Interviewer: The surface this nanobody covers on archaeal translation initiation factor 1A is a patch of aromatic side chains and a leucine, mixed with polar and charged groups.

The target is: MYKKRNNSTDEQISEGYIKLPRTKEFEMFAVVTKMEGANHLRARCADNVERLCRITGKMKKTVWIREGDLILIKVWYYQLSKADVVWRYLGPQRNALERKGHLKWLTNPEPIQK

The starting nanobody is: QWQLVESGGGLVQAGGSLRLSCTASGFSISRFYMGWYRQTAGNEREWVAFIGLEGMTIYADSVKGRFTISRDNAKNTVYLQMNSLKPEDTAVYYCAAIRAVGGKDIIYWGQGTPVTVSS

Modelled complex:
């Protein structure tokens, strides 16, 4: 996070408010790979695991999530193949995260896991 | 046949330390999230700590700052260093190897090692 300056155009406005994963709370980035209906989706997560993710609470009524969206998920401690969706990033937020180096896991040529 | 065997449990006074070990045979832990859980009589198992494939660690709030999980893939072993032990840490401690596949967990459990913390 930059210290705020009077040169906001160089910092791509709102970077200071972009929610980041709290690793200590088992949060990580993910990309939606498939919408499953009934408030569920599948996502490829930053640890290269595909998870069934639940959209809960206010998000299911207020946020439209599509295939390809960057999201923040919280993994279930008692079922690591599942997660809750915590946040959905918009295009400008995703671009800012990419510029700051947070999305390198997306371009890593990982083998497909079975 | 696969197996997880915990060791290092026992009786310790409050404020003391123990180091638990969990050694796998029949499979490599390198492909698994490894974790420790604990259980007291009449209660469900409580998650304590995870360590990921690349070494990321996560702790339950009740043990943060006191417990440290680590792994040694060459020895096929995961450890739990427990410091500043309290009577409420008394439980049977279970090692777990966890692999998420196709939206389901495959979990290998150890048999458990008892830890008693006396005041």
């Amino acid at each position: 996070m930059y210290k705020k300056r009077n040169n906001s155009t160089d910092e791509q406005i709102s970077e200071g408010y972009i929610k980041l994963p709290r690793t200590k709370e088992f949060e990580m980035f993910a990309v939606v790979t498939k919408m499953e209906g009934a408030n569920h989706l599948r996502a490829r997560c930053a640890d290269n695991v595909e998870r069934l993710c639940r959209i809960t609470g206010k998000m299911k009524k207020t946020v439209w999530i599509r295939e390809g969206d960057l999201i923040l998920i919280k993994v279930w401690y008692y079922q690591l193949s599942k997660a809750d969706v915590v946040w959905r990033y918009l295009g400008p937020q995703r671009n800012a995260l990419e510029r700051k180096g947070h999305l390198k896991w997306l371009t890593n040529p990982e083998p497909i896991q079975k | 046949q696969w197996q997880l065997v915990e060791s290092g449990g026992g009786l310790v006074q409050a404020g003391g330390s123990l180091r638990l070990s969990c050694t796998a045979s029949g499979f490599s832990i390198s492909r698994f999230y490894m974790g420790w859980y604990r259980q007291t009589a009449g209660n469900e198992r409580e998650w304590v700590a995870f360590i990921g494939l690349e070494g990321m660690t996560i702790y339950a709030d009740s043990v943060k700052g006191r417990f440290t999980i680590s792994r040694d893939n060459a020895k096929n072993t995961v450890y739990l260093q427990m410091n500043s032990l309290k009577p409420e840490d008394t439980a049977v401690y279970y090692c777990a190897a966890i692999r998420a596949v196709g939206g389901k967990d495959i979990i290998y459990w150890g048999q458990g090692t008892p830890v008693t913390v006396s005041s």

How should I read the trials?

Designer: All structures and binding effects here are computed predictions, not measurements. Numbering is sequential along each chain, without an antibody scheme. Each trial modifies the current lead, initially the starting design.

Interviewer: The binder's D105, in CDR3, touches target Q79 and L80 and hydrogen-bonds to S81 and the backbone of L80 and S81. What does D105G do to the complex?

Designer: It is predicted to weaken it greatly, leaving no reliable pose. Glycine has no carboxylate to accept those hydrogen bonds, which probably anchor CDR3.

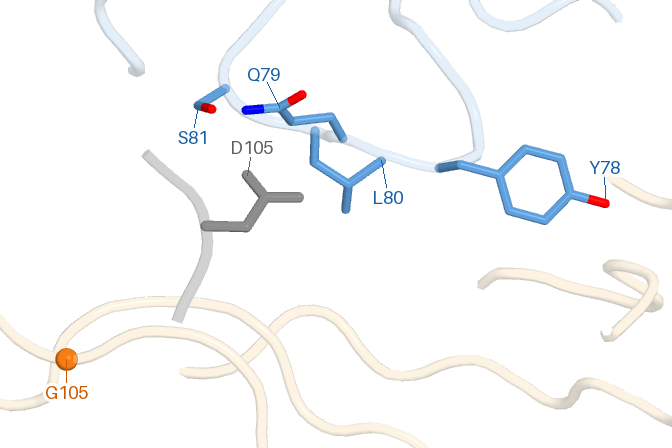
D105G laid onto the earlier pose near target Q79, L80 and S81, with the old side chain gray, the new residue orange and the target blue. Only one of the repeated predictions is pictured each time, with dashes for its possible hydrogen bonds; only those that persist from model to model count as bonds in the text.

Interviewer: In CDR2, I58 rests against target K24 and F26. Can I58Y be regarded as beneficial?

Designer: No, it is modelled as detrimental, and the binder's placement becomes uncertain. The ring may be too bulky here.

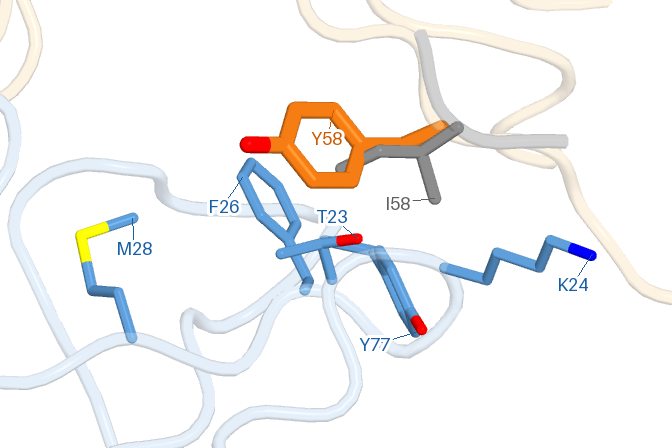
I58Y beside target K24, F26 and Y77.

Interviewer: CDR1's Y33 contacts target F26 and L80 and hydrogen-bonds to D47, while CDR2's F50 contacts target F26, Y77 and L80. Should I be worried or hopeful about Y33D with F50Y?

Designer: Worried: predicted binding is far worse, with no dependable pose. Aspartate might repel target D47, but the two mutations cannot be judged separately.

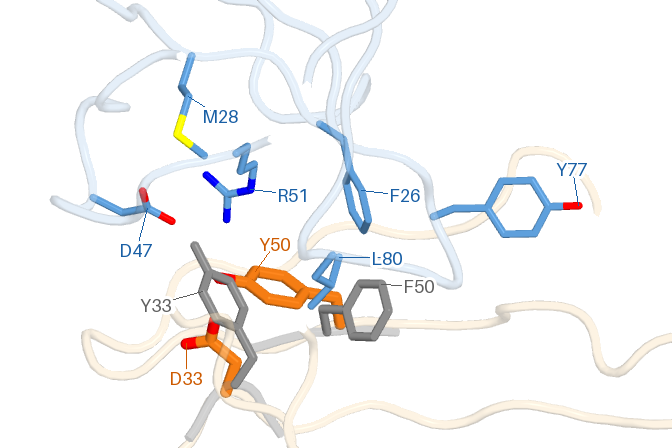
Y33D and F50Y near target F26, D47, Y77 and L80.

Interviewer: What would you expect from F50M, replacing that same ring against target F26, Y77 and L80?

Designer: Weaker predicted binding. Methionine keeps F26 and L80 but loses Y77. The binder's M56 gains target M28, while framework W47 lets go of target Y78. A flexible, unbranched chain may support this patch poorly.

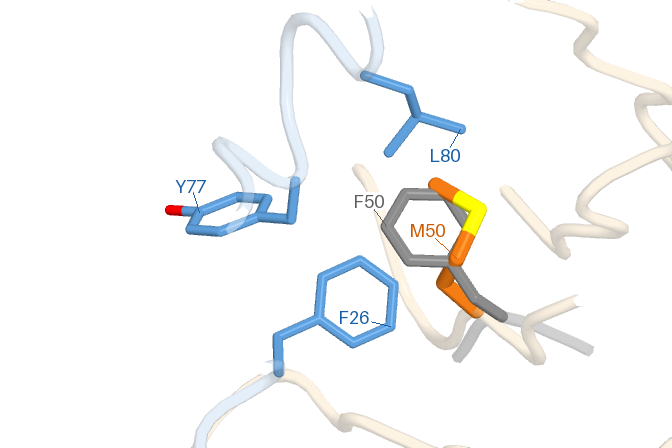
F50M among target F26, Y77 and L80.

Interviewer: CDR3's V101 makes no steady target contact. What does V101E do to binding strength?

Designer: Nothing notable is predicted. Glutamate finds no lasting partner either, which likely explains it. The mutation is not kept.

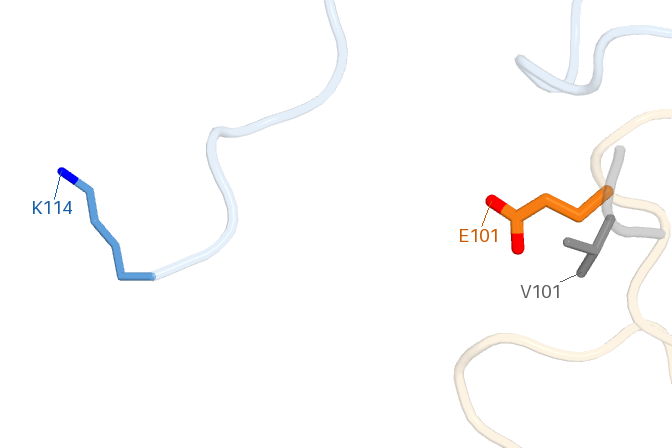
V101E with target K114.

Interviewer: Is Y33G beneficial, given the tyrosine's contacts with target F26, L80 and D47?

Designer: No, it is computed to be severely detrimental, and no clear pose emerges. Losing both ring and hydroxyl presumably removes packing and a hydrogen bond together.

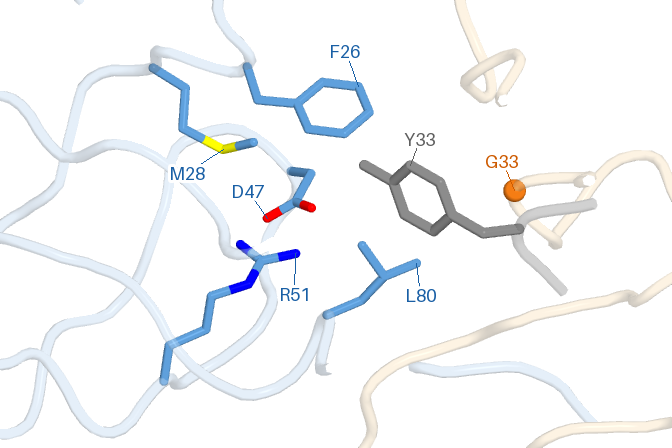
Y33G near target F26, D47 and L80.

Interviewer: Binder Y33 and D105 both touch target L80, and bond to target D47 and S81 respectively. How should I feel about Y33L with D105T?

Designer: Concerned, as binding is predicted to worsen sharply. The binder has no trustworthy placement. Both polar anchors may be disrupted, though neither mutation is isolated.

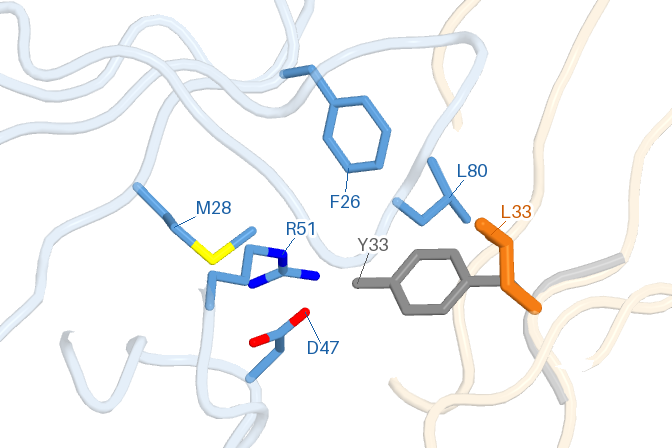
Y33L laid onto the earlier pose near target F26, D47 and L80.

Interviewer: What, if anything, should I58V do where isoleucine meets target K24 and F26?

Designer: It is expected to strengthen binding, and this becomes the current lead. Valine touches target F26 and Y77, and the binder's G102 backbone gains hydrogen bonds to target R42 and E50. The smaller side chain may let the binder settle differently.

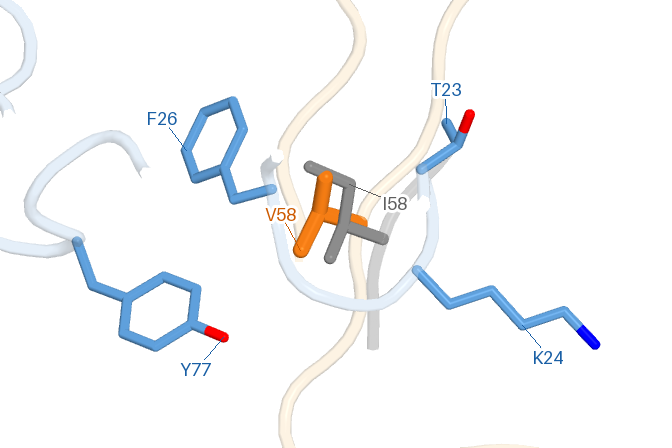
I58V beside target K24, F26 and Y77.

Interviewer: Binder Y33 now lies against target F26, D47 and L80, still bonding to D47. What does Y33V do to the complex?

Designer: It weakens it drastically in the prediction, with no convincing pose. Valine is hydrophobic but probably too short, and it lacks the hydroxyl.

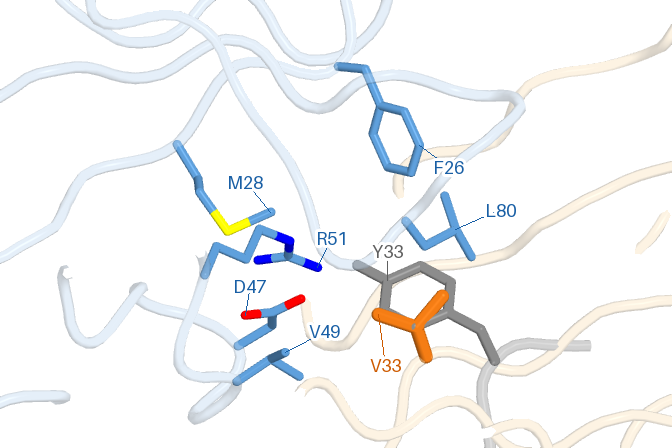
Y33V near target F26, D47 and L80.

Interviewer: Binder F50 and V58 both touch target F26 and Y77, and F50 also reaches L80. Can F50L with V58I be considered beneficial?

Designer: Yes, predicted binding improves, making this the current lead. The pose shifts: L50 contacts target F26 and Y77, and I58 contacts F26. Binder L53 meets target D47, and the G55 backbone bonds to target T23 and K24, while G102's bonds disappear. Since V58I restores the original residue, the gain over the start belongs to F50L. Compact, branched leucine may seat CDR2 better.

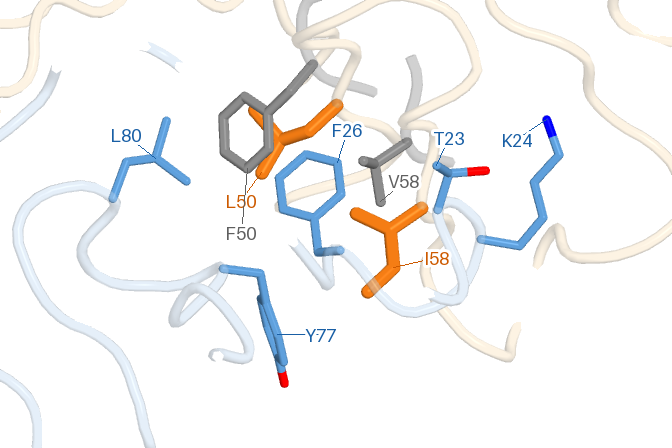
F50L and V58I among target K24, F26, Y77 and L80.

Interviewer: CDR2's M56 lies across target T23, F26 and M28. Is M56E cause for hope or concern?

Designer: Concern, since modelled binding is much worse. Glutamate trades target M28 for K24, and binder Y33 and G55 lose their hydrogen bonds. A charge probably suits this largely nonpolar spot badly.

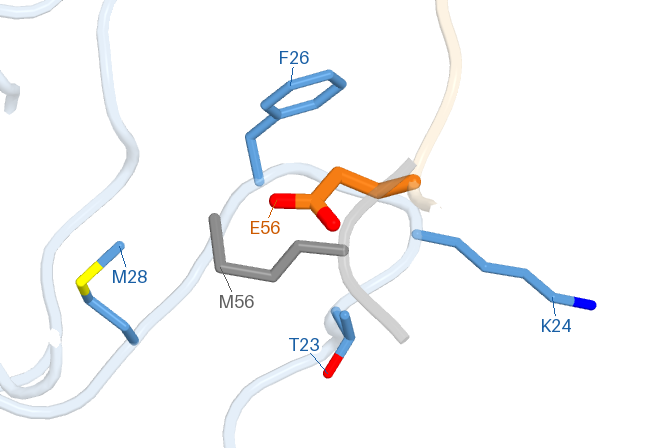
M56E beside target T23, K24, F26 and M28.

Interviewer: CDR1's R31 only grazes target I112, Q113 and K114. What would you expect from R31T?

Designer: Essentially no predicted change, so it is not carried forward. Threonine rests on I112 and Q113, but contact with the target's tail seems to add little.

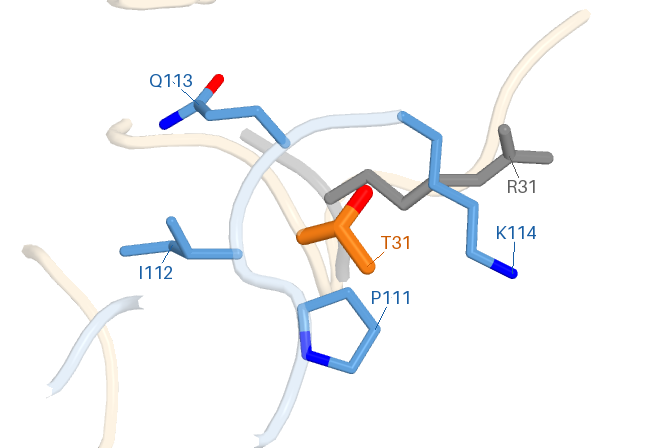
R31T near target I112, Q113 and K114.

Interviewer: In CDR2, T57 hydrogen-bonds to target K24 and I58 touches target F26. What do T57Y and I58F do together?

Designer: They greatly weaken the modelled complex. Y57 has no stable contact, while F58 touches target K24 and F26. Binder G55 loses its bonds and L50 loses target Y77. The added bulk may displace CDR2, though either ring could be responsible.

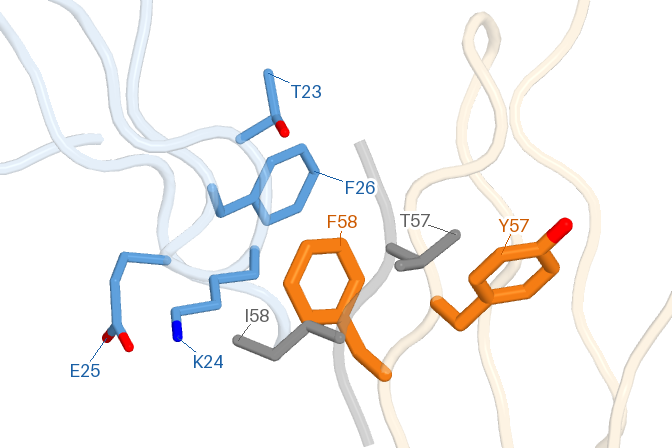
T57Y and I58F beside target T23, K24 and F26.

Interviewer: Binder M56 covers target T23, F26 and M28, and I58 shares F26. Is M56E with I58V beneficial?

Designer: No, it is predicted to be detrimental. E56 again swaps target M28 for K24, V58 adds target Y77, and binder E54 meets target T23. Y33's bond and L53's contact with target D47 go, as does G55's bond to T23. The setback is smaller than with M56E alone, so valine may partly compensate.

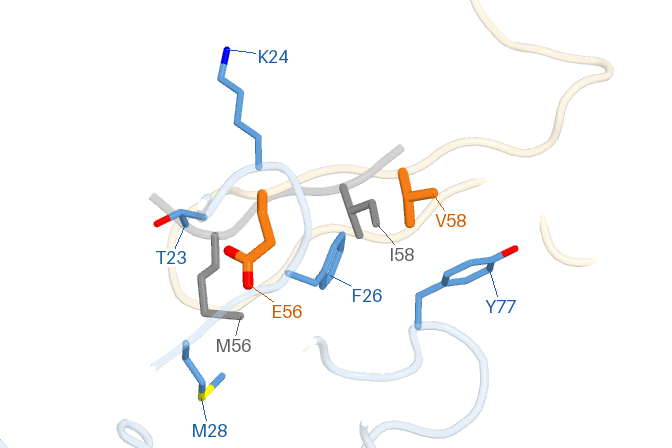
M56E and I58V among target T23, F26, M28 and Y77.

Interviewer: Should I be hopeful or worried about M56F, at that same spot on target T23, F26 and M28?

Designer: Worried: computed binding falls steeply. The pose shifts, and phenylalanine keeps only F26. Binder W47 and I58 gain contacts, but L50, L53 and G55 lose some. A rigid ring probably cannot follow this surface as methionine does.

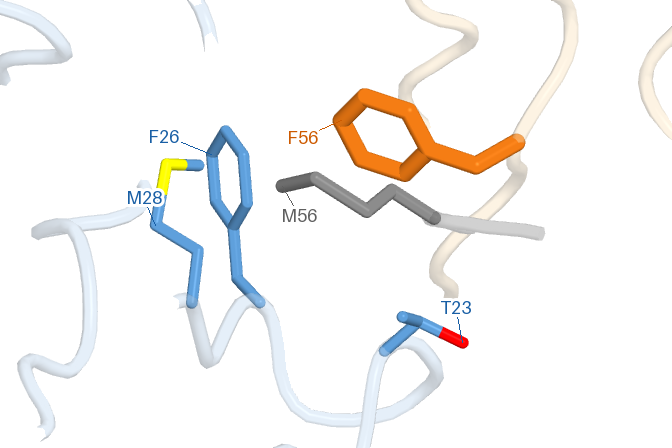
M56F beside target T23, F26 and M28.

Interviewer: CDR3's K104 brushes target S81, while D105 holds target Q79 through S81. What would you expect from K104T with D105Y?

Designer: Far weaker predicted binding, without a credible pose. Losing the aspartate is the likelier cause, given D105G, but this trial cannot separate the two.

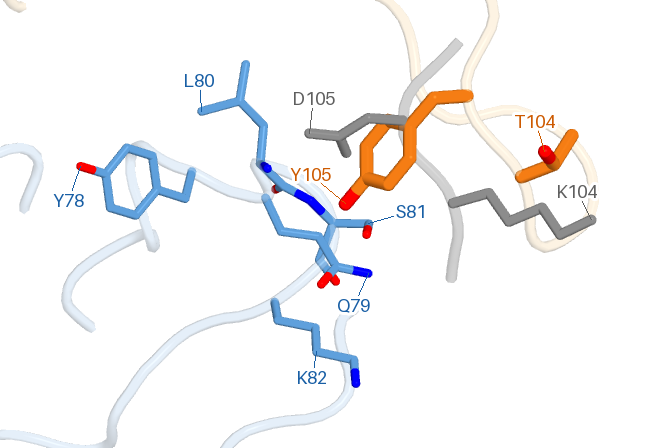
K104T and D105Y laid onto the earlier pose near target Q79, L80 and S81.

Interviewer: CDR1's F32 skims target Q113, and binder I58 sits on target F26. What does F32Y with I58V do to the complex?

Designer: It is predicted to weaken it. Y32 has no persistent contact, and V58 touches target K24 and F26. Framework K64 gains a salt bridge to target E25, but L53 leaves target D47 and G55 loses both bonds. Those losses may outweigh the bridge, whichever mutation causes them.

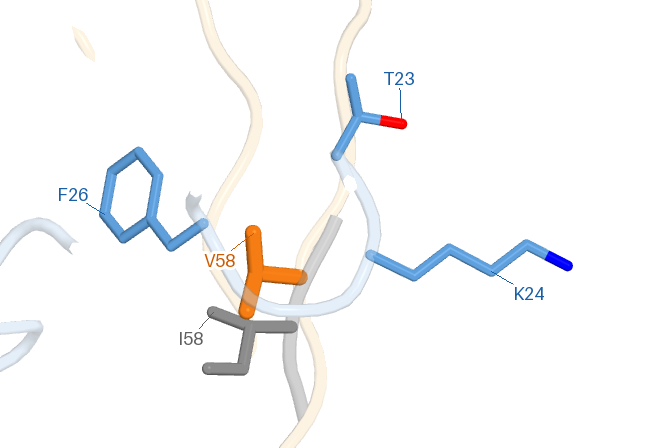
I58V beside target T23, K24 and F26.

Interviewer: CDR2's L53 touches target M28, D47 and I112. Can L53F be regarded as beneficial?

Designer: Yes, predicted binding improves, and it joins the current lead. Phenylalanine retains only D47, so the contacts do not explain the gain.

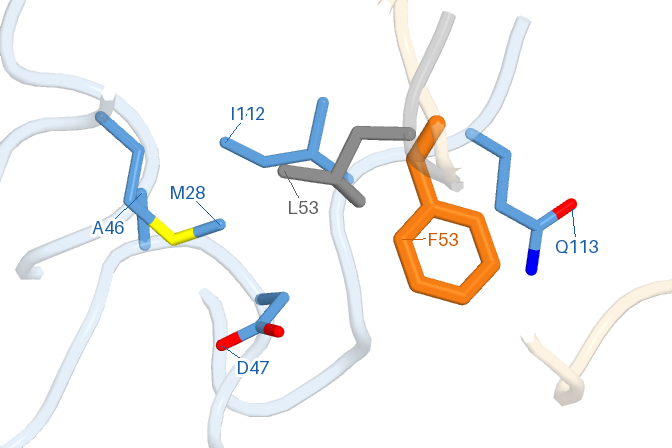
L53F near target M28, D47 and I112.

Interviewer: Which design is best overall?

Designer: The one carrying F50L and L53F, predicted to bind far better than the start, with a confidently modelled interface.

Its sequence is: QWQLVESGGGLVQAGGSLRLSCTASGFSISRFYMGWYRQTAGNEREWVALIGFEGMTIYADSVKGRFTISRDNAKNTVYLQMNSLKPEDTAVYYCAAIRAVGGKDIIYWGQGTPVTVSS

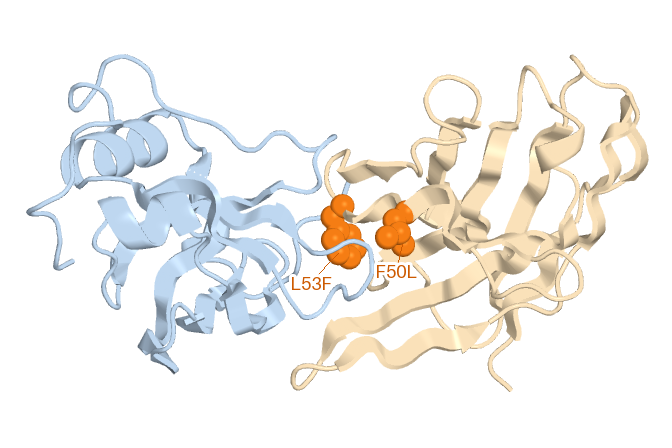
The final complex, target pale blue and binder pale orange, with the F50L and L53F side chains as orange spheres.

Interviewer: What does this target want from a binder?

Designer: The predictions favor hydrophobic cover over target F26, Y77 and L80, secured by two binder anchors: tyrosine at 33, bonding to target D47, and aspartate at 105, bonding to the target's L80 and S81 loop. In CDR2 they favor leucine at 50, phenylalanine at 53, flexible methionine at 56 and a modest branched side chain at 58, with G55 and T57 hydrogen-bonding to target T23 and K24. They disfavor replacing either anchor, methionine at 50, glutamate or phenylalanine at 56, and aromatic bulk at 58.